Interviewer: The target is endoribonuclease YbeY from Nitrospirota.

Target sequence: MKKSAVIIRIKDNQRKQKLATARIKSKLRVLLTSLGLPEAELSILFIGDHAMRSLNRRYRGKDKATDVLSFPMREGAFSSVQPHILGDIVISIPTALNQAKKAASPLSREIDRLLVHGLLHLVGHDHEQSRRGAETMKKKERKLLKRLRQ

Starting minibinder: DRRRRLLSRFFRREVAEAIRIGGPENVGAYRVPVYYAAGKFAAEIGASPAQLEAVIDENEDLLRDR

Backbone model:
């Protein structure tokens, strides 16, 4: 039976910017549908640079803030523990704001970019180290971003 | 057994770190990073997926916002 619904959990844990979380959730449903993931649970966490630096150091061994982290839960032994959880995408809003400014682009467009990128990492595209795999990921990123365009 | 106890202790330590990073009222938002770290530690010590599941089940309430 396919009566399951996508579950999207968003936590906004920063104060730099007011976020349209209902719109973000709607966009994520579009993305998950486009990827054929109708039964997944996805978590999004928006934080500041200090928390991001702490997460990046603790869980990736890199002592610096970054724009996005993905925690895929469908890899190896993790998949048997919480099989309904696709994973978590964590975004630093201060870093995203700075990147949006440098690109002369709205914050919402930069968040879309980071969500698409993070989501593709959750579903395993970050494991493609070849030149052909990298081109495939960029192609999928462009296609998914086009789907979000108003 | 010994691996399960090690894993349980590690899990509770990771919850404490999530509280330190995000505050007790936001610990639930760090649930996935905590599970991710516990899964990596379980692999490191040779704990089975079943042992990891049991530890998560026993301690999942620690990840509720306060």
């Amino acid at each position: 039976m396919k009566k399951s619904a996508v579950i999207i959990r968003i936590k906004d844990n920063q104060r730099k910017q007011k976020l349209a979380t209902a719109r973000i959730k709607s966009k994520l449903r579009v993305l998950l549908t486009s990827l054929g993931l109708p039964e997944a649970e996805l978590s999004i966490l928006f934080i500041g640079d200090h928390a991001m630096r702490s997460l990046n150091r603790r869980y990736r061994g890199k002592d610096k803030a970054t724009d996005v982290l993905s925690f895929p839960m469908r890899e190896g032994a993790f998949s048997s523990v919480q099989p309904h959880i696709l994973g978590d995408i964590v975004i630093s809003i201060p870093t995203a704001l700075n990147q949006a400014k440098k690109a002369a682009s709205p914050l919402s467009r930069e968040i879309d970019r980071l969500l698409v990128h993070g989501l593709l990492h959750l579903v395993g595209h970050d494991h493609e180290q070849s030149r052909r795999g990298a081109e495939t990921m960029k192609k999928k990123e462009r296609k998914l971003l086009k789907r979000l365009r108003q | 057994d010994r691996r399960r106890r090690l894993l349980s202790r590690f899990f509770r330590r990771e919850v404490a770190e999530a509280i330190r990073i995000g505050g007790p009222e936001n610990v639930g938002a760090y649930r996935v990073p905590v599970y991710y770290a516990a899964g990596k530690f379980a692999a490191e010590i040779g704990a089975s997926p079943a042992q990891l599941e049991a530890v998560i089940d026993e301690n999942e309430d620690l990840l509720r916002d306060r």

Designer: All structures and outcomes here are computed predictions, and none is a measurement.

Interviewer: Round 1 changes the binder's tyrosine 30 to tryptophan. Is predicted binding stronger or weaker?

Designer: Weaker, and the variant has no reliable modelled placement. In the parent sequence, Tyr30 on helix 2 rests against the target's Leu45 and Leu55. Tryptophan is also aromatic, but may be too bulky for that hydrophobic spot.

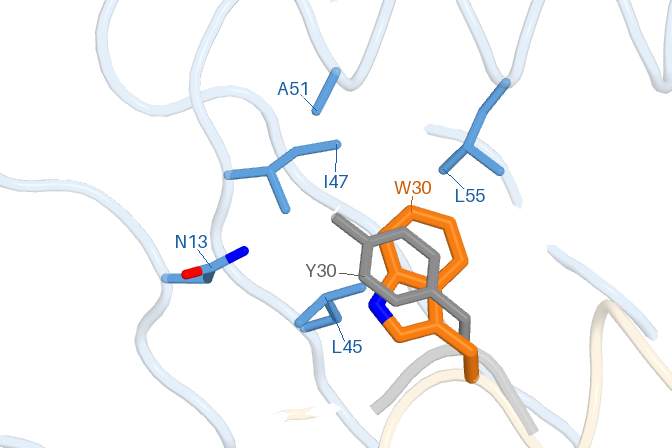
Tyrosine 30 to tryptophan near the target's Leu45 and Leu55, with the old side chain gray, the new one orange and target residues blue. Each close-up shows one of several predicted models, with close polar atoms joined by dashes; a bond that most other predictions lack is treated as absent in the text.

Interviewer: With glycine 22 to serine, is the binder predicted to become less sticky?

Designer: Yes, less sticky, with an uncertain pose. Gly22, in helix 1, only grazes the target's Asn13, so that contact explains little. The backbone here may need glycine's freedom to bend.

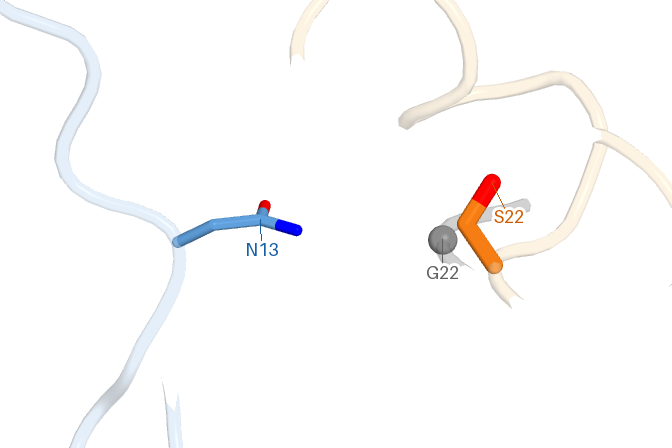
Glycine 22 to serine beside the target's Asn13.

Interviewer: If we change alanine 37 to proline, should we expect improvement?

Designer: No, expect a decline, and the docking becomes doubtful. Ala37 lies against the target's Tyr59. Proline lacks the backbone hydrogen used in helical hydrogen bonds, so it could distort helix 2, which carries much of the interface.

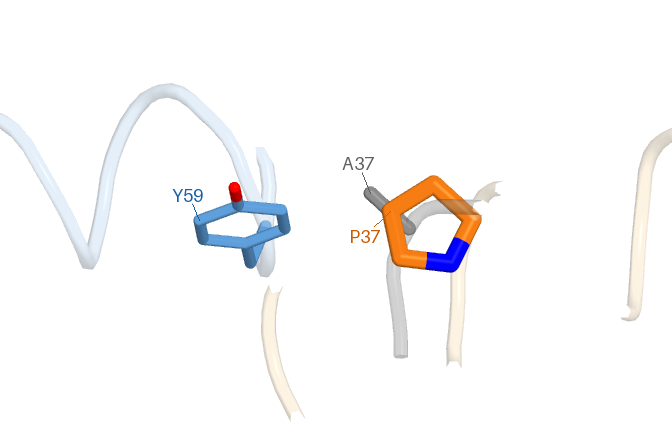
Alanine 37 to proline beside the target's Tyr59.

Interviewer: Does aspartate 65 to glutamine make this a weaker binder in the prediction?

Designer: Yes, weaker, with no dependable pose. Asp65 sits in the binder's tail and just brushes the target's Lys11. So faint a contact doesn't explain the decline.

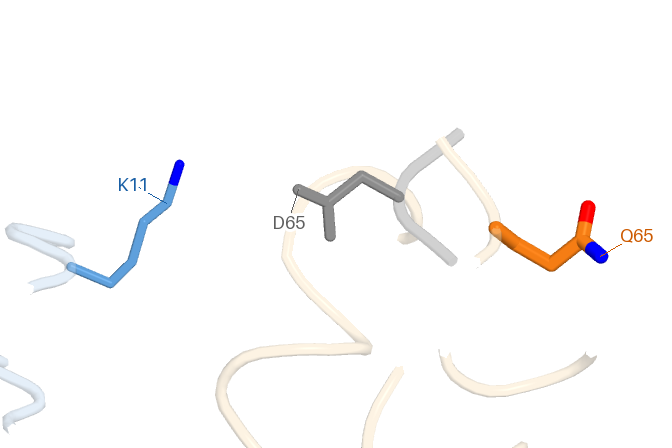
Aspartate 65 to glutamine near the target's Lys11.

Interviewer: Is arginine 13 to leucine predicted to strengthen or weaken binding?

Designer: Neither; predicted binding stays about the same. Neither side chain keeps a lasting contact with the target from this helix 1 position. Elsewhere, the binder's Arg20 comes near the target's Arg57, also positive, at no apparent cost. The parent sequence stays.

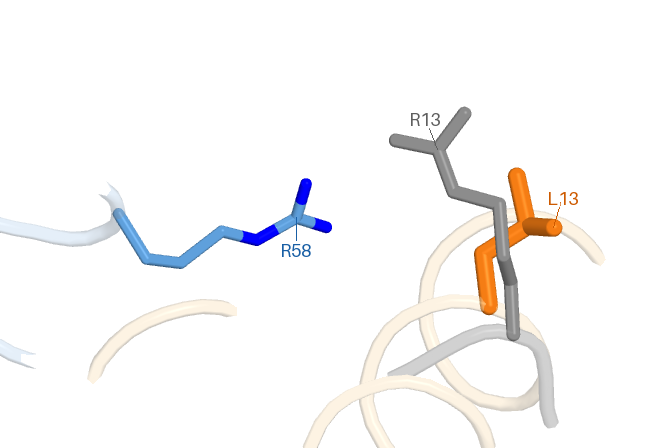
Arginine 13 to leucine, with the target's Arg58.

Interviewer: Round 6 is proline 49 to arginine. Stronger or weaker in the model?

Designer: Weaker, and where it binds is unclear. Pro49, early in helix 3, skims the target's loop at Ala77, Ser80 and Val81. Proline often suits the start of a helix, so its rigidity may matter more than those light contacts.

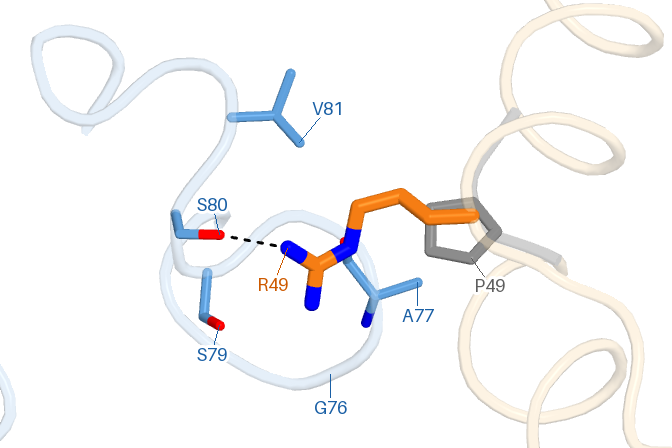
Proline 49 to arginine near the target's Ala77, Ser80 and Val81.

Interviewer: Does alanine 29 to valine reduce the predicted stickiness?

Designer: Yes, and the binder loses its well-defined placement. Ala29, on helix 2, nestles against the target's Lys11. Valine's branched side chain takes more room and suits helices less well, and either could be responsible.

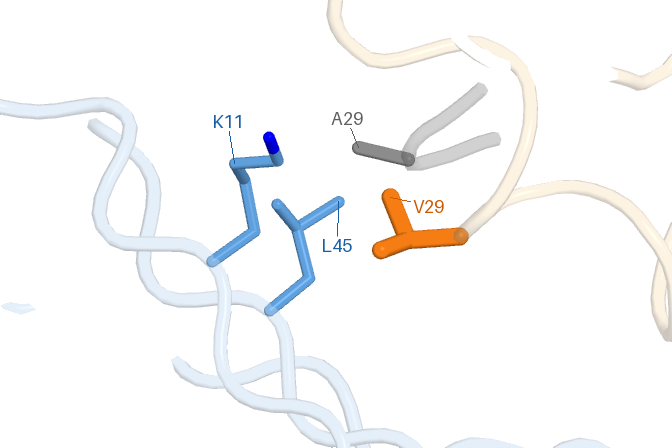
Alanine 29 to valine beside the target's Lys11 and Leu45.

Interviewer: Should we expect arginine 31 to tyrosine to improve the binder?

Designer: No, expect a decline, again without a trustworthy pose. Arg31, on helix 2, forms a salt bridge with the target's Glu41 while sitting near its positive Arg9. Neutral tyrosine would remove both the attraction and the repulsion, and the result suggests the attraction is worth more.

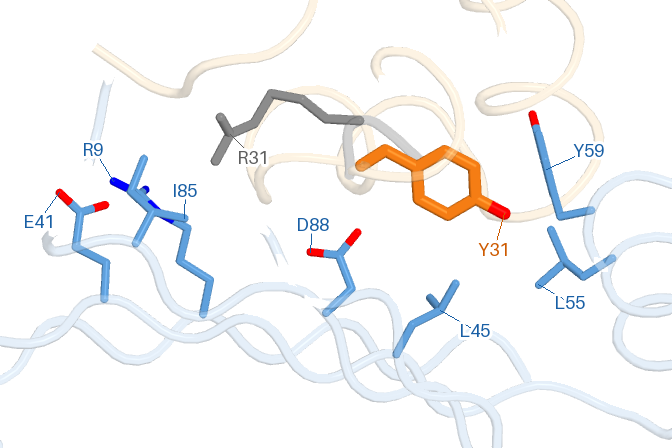
Arginine 31 to tyrosine, with target residues including Arg9, Glu41 and Asp88.

Interviewer: Does aspartate 65 to glutamate weaken predicted binding?

Designer: Yes, and the pose is uncertain. Glutamate keeps the negative charge near the target's Lys11, yet declines as glutamine does, so charge alone cannot be the reason. Both are longer than aspartate, which may matter, but the contacts leave it unexplained.

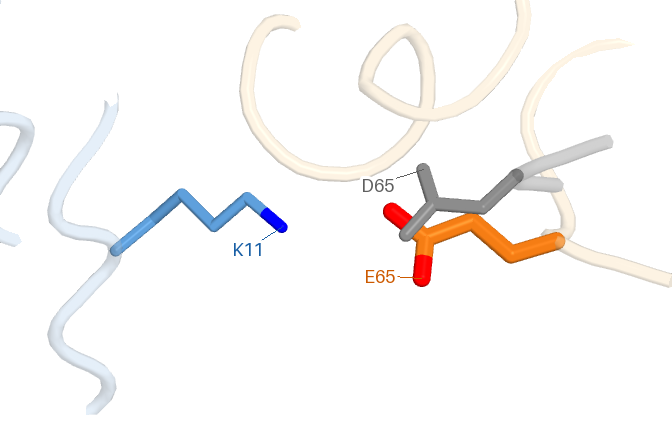
Aspartate 65 to glutamate near the target's Lys11, with the variant overlaid on the parent's pose.

Interviewer: Is proline 49 to isoleucine predicted to strengthen or weaken binding?

Designer: To weaken it, leaving the docking unresolved. A hydrophobic residue beside the target's Ala77 and Ser80 fares poorly, as charged arginine does. That points toward the loss of proline itself as the shared problem.

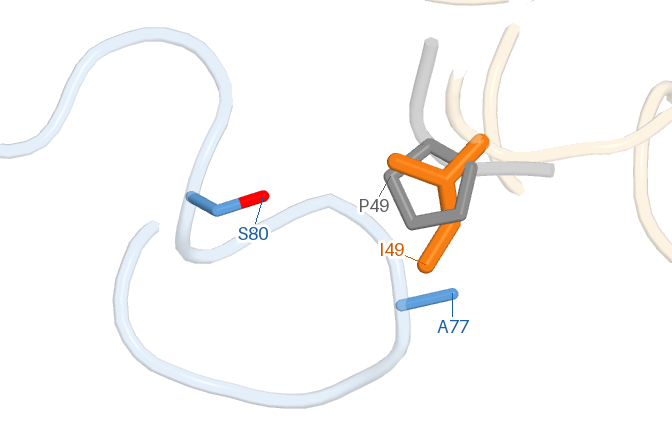
Proline 49 to isoleucine near the target's Ala77 and Ser80.

Interviewer: Round 11 is glycine 39 to methionine. Is predicted binding stronger or weaker?

Designer: Much stronger. Gly39, on helix 2, has no persistent target contact, whereas methionine reaches the target's Met73 and Phe78. Its flexible, hydrophobic side chain probably fills empty space against that loop, and may also steady the helix. The binder's Pro33 gains contact with the target's Asp88, and its Tyr35 with Ile85, although Arg20 approaches the target's like-charged Arg57. This becomes the parent sequence.

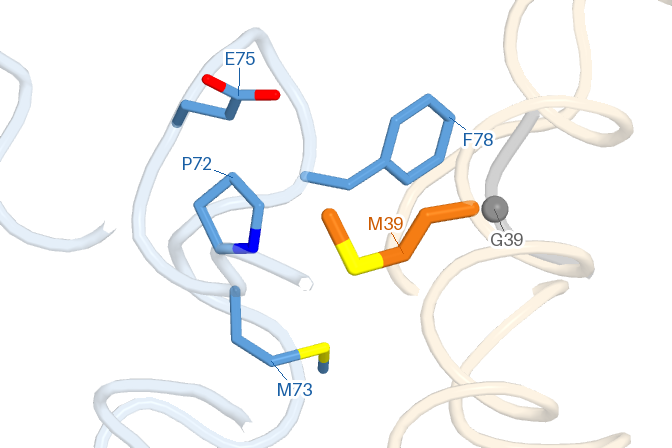
Glycine 39 to methionine, with the target's Pro72, Met73, Glu75 and Phe78.

Interviewer: With valine 32 to glutamate, is the binder expected to become less sticky?

Designer: Yes, far less. Val32, on helix 2, sits against the target's Met73, Ile85, Gly87 and Asp88. Glutamate keeps those neighbours and hydrogen-bonds to Ser43, but brings negative charge close to the target's Glu41 and Asp88. Repulsion in such a confined site probably outweighs the new bond. The binder's Pro33 also loses contact with Asp88, while its Glu53 meets the target's Val81.

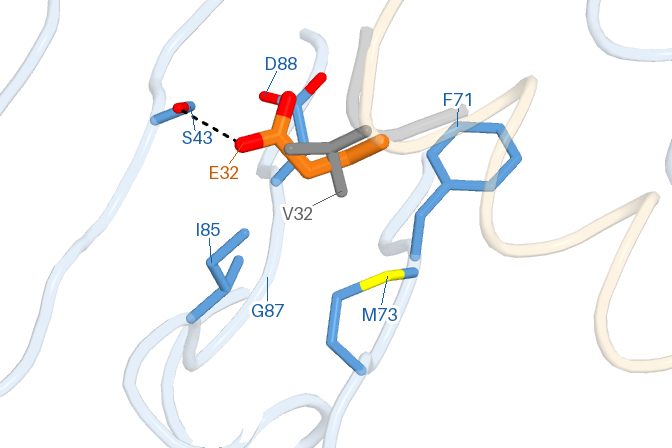
Valine 32 to glutamate among the target's Ser43, Met73, Ile85 and Asp88.

Interviewer: If we change arginine 13 to glutamine, should we expect improvement?

Designer: No, expect no meaningful difference. In the current parent, Arg13 lies near the target's positive Arg58, while glutamine makes no lasting contact. That repulsion goes, but so does the salt bridge from the binder's Glu17 to Arg58. As with leucine, the position seems tolerant, and we keep arginine.

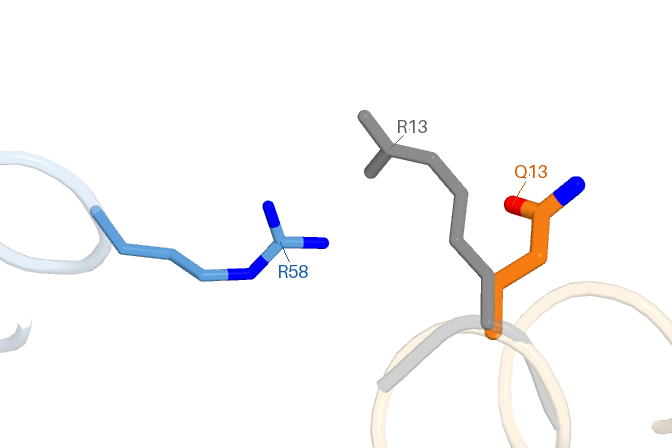
Arginine 13 to glutamine near the target's Arg58.

Interviewer: Does glutamate 53 to lysine make a weaker binder in the model?

Designer: No, predicted binding is essentially unchanged. Either side chain only grazes the target's Val81 from helix 3, so charge seems to matter little there. The salt bridge between the binder's Lys40 and the target's Glu75 disappears without evident penalty. The change isn't kept.

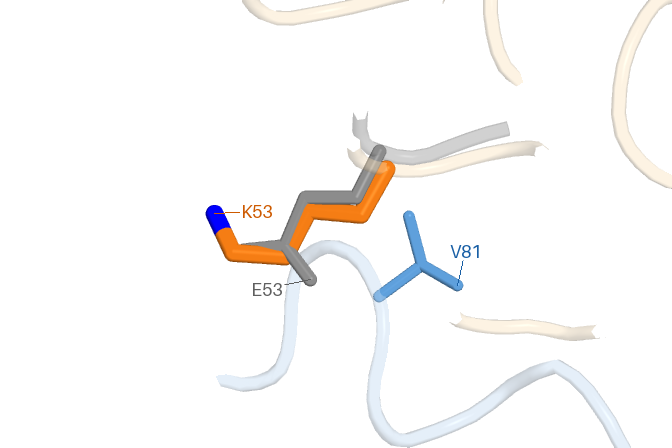
Glutamate 53 to lysine near the target's Val81.

Interviewer: Is valine 32 to tyrosine predicted to strengthen or weaken binding?

Designer: To weaken it. Tyrosine still touches the target's Met73, Ile85 and Asp88, trades Gly87 for Ser43, and hydrogen-bonds to Glu41. But the binder's Arg31 loses its salt bridge to Glu41 and moves away from the target's Arg9, and its Asn26 loses a hydrogen bond to Lys11. The ring probably displaces its neighbours. Together with glutamate, this suggests the site prefers something compact and nonpolar.

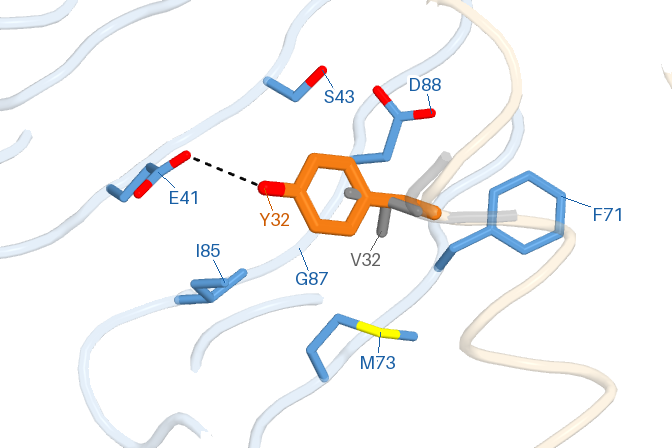
Valine 32 to tyrosine among the target's Glu41, Ser43, Met73, Ile85 and Asp88.

Interviewer: Round 16 is proline 33 to isoleucine. Is predicted binding stronger or weaker?

Designer: Stronger. Pro33, on helix 2, contacts the target's Tyr59, Phe71 and Asp88. Isoleucine keeps these and also reaches Leu55, though the binder's Val32 loses touch with Met73. It likely fills this largely hydrophobic patch better, and may let the helix form more regularly. It joins Met39 in the parent sequence.

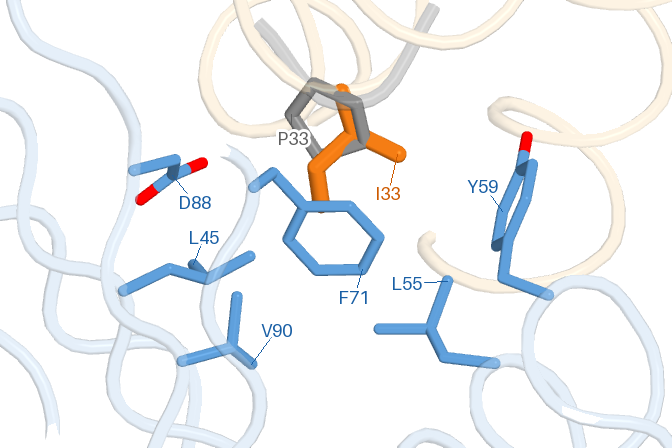
Proline 33 to isoleucine among the target's Leu55, Tyr59, Phe71 and Asp88.

Interviewer: With leucine 6 to glutamate, does predicted stickiness drop?

Designer: No, it stays about equal. Neither residue engages the target from this early part of helix 1, which probably explains why adding charge matters so little. We keep leucine.

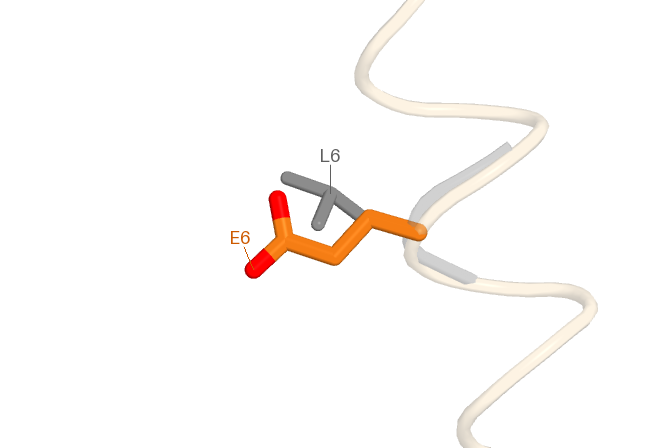
Leucine 6 to glutamate, with no target residue close enough to draw.

Interviewer: Which design is best overall?

Designer: The one combining glycine 39 to methionine with proline 33 to isoleucine. It is predicted to bind far better than the starting design, and its modelled interface is confident.

Final sequence: DRRRRLLSRFFRREVAEAIRIGGPENVGAYRVIVYYAAMKFAAEIGASPAQLEAVIDENEDLLRDR

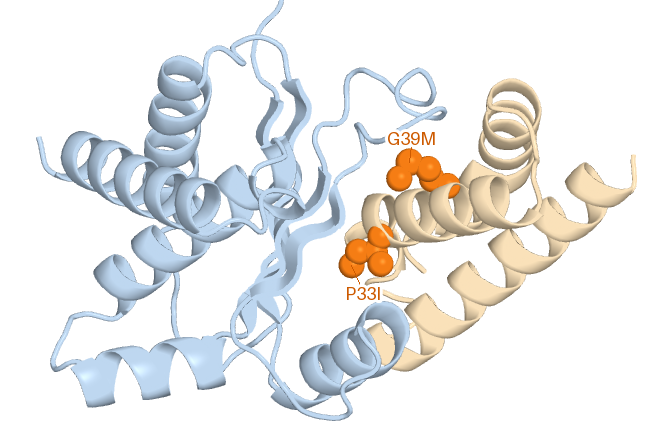
The final complex, with the target pale blue, the binder pale orange and the changed side chains as orange spheres.

Interviewer: What does this target want from a binder?

Designer: The predictions favor well-fitted hydrophobic side chains along helix 2. Position 33 suits isoleucine against the target's Leu55, Tyr59 and Phe71, and position 39 suits methionine against Met73 and Phe78. Tyr30 is preferred over tryptophan, compact valine at 32, and alanine at 29 and 37. The binder's Tyr35 and Tyr36 add aromatic contacts, while its Ala42, Ala43, Pro49 and Leu52 gather around the target's Phe78, though most of these are untested individually.

Among polar contacts, the predictions favor keeping the binder's Arg31 paired with the target's Glu41. The binder's Glu14 and Glu17 pair with the target's Arg58, but neither is tested directly. Positions 6, 13 and 53 tolerate the changes tried.

The predictions disfavor negative charge at position 32, extra bulk at 29, 30 or 32, and proline at 37. They also favor retaining Gly22, Pro49 and Asp65, since even residues with faint target contacts can be costly to replace.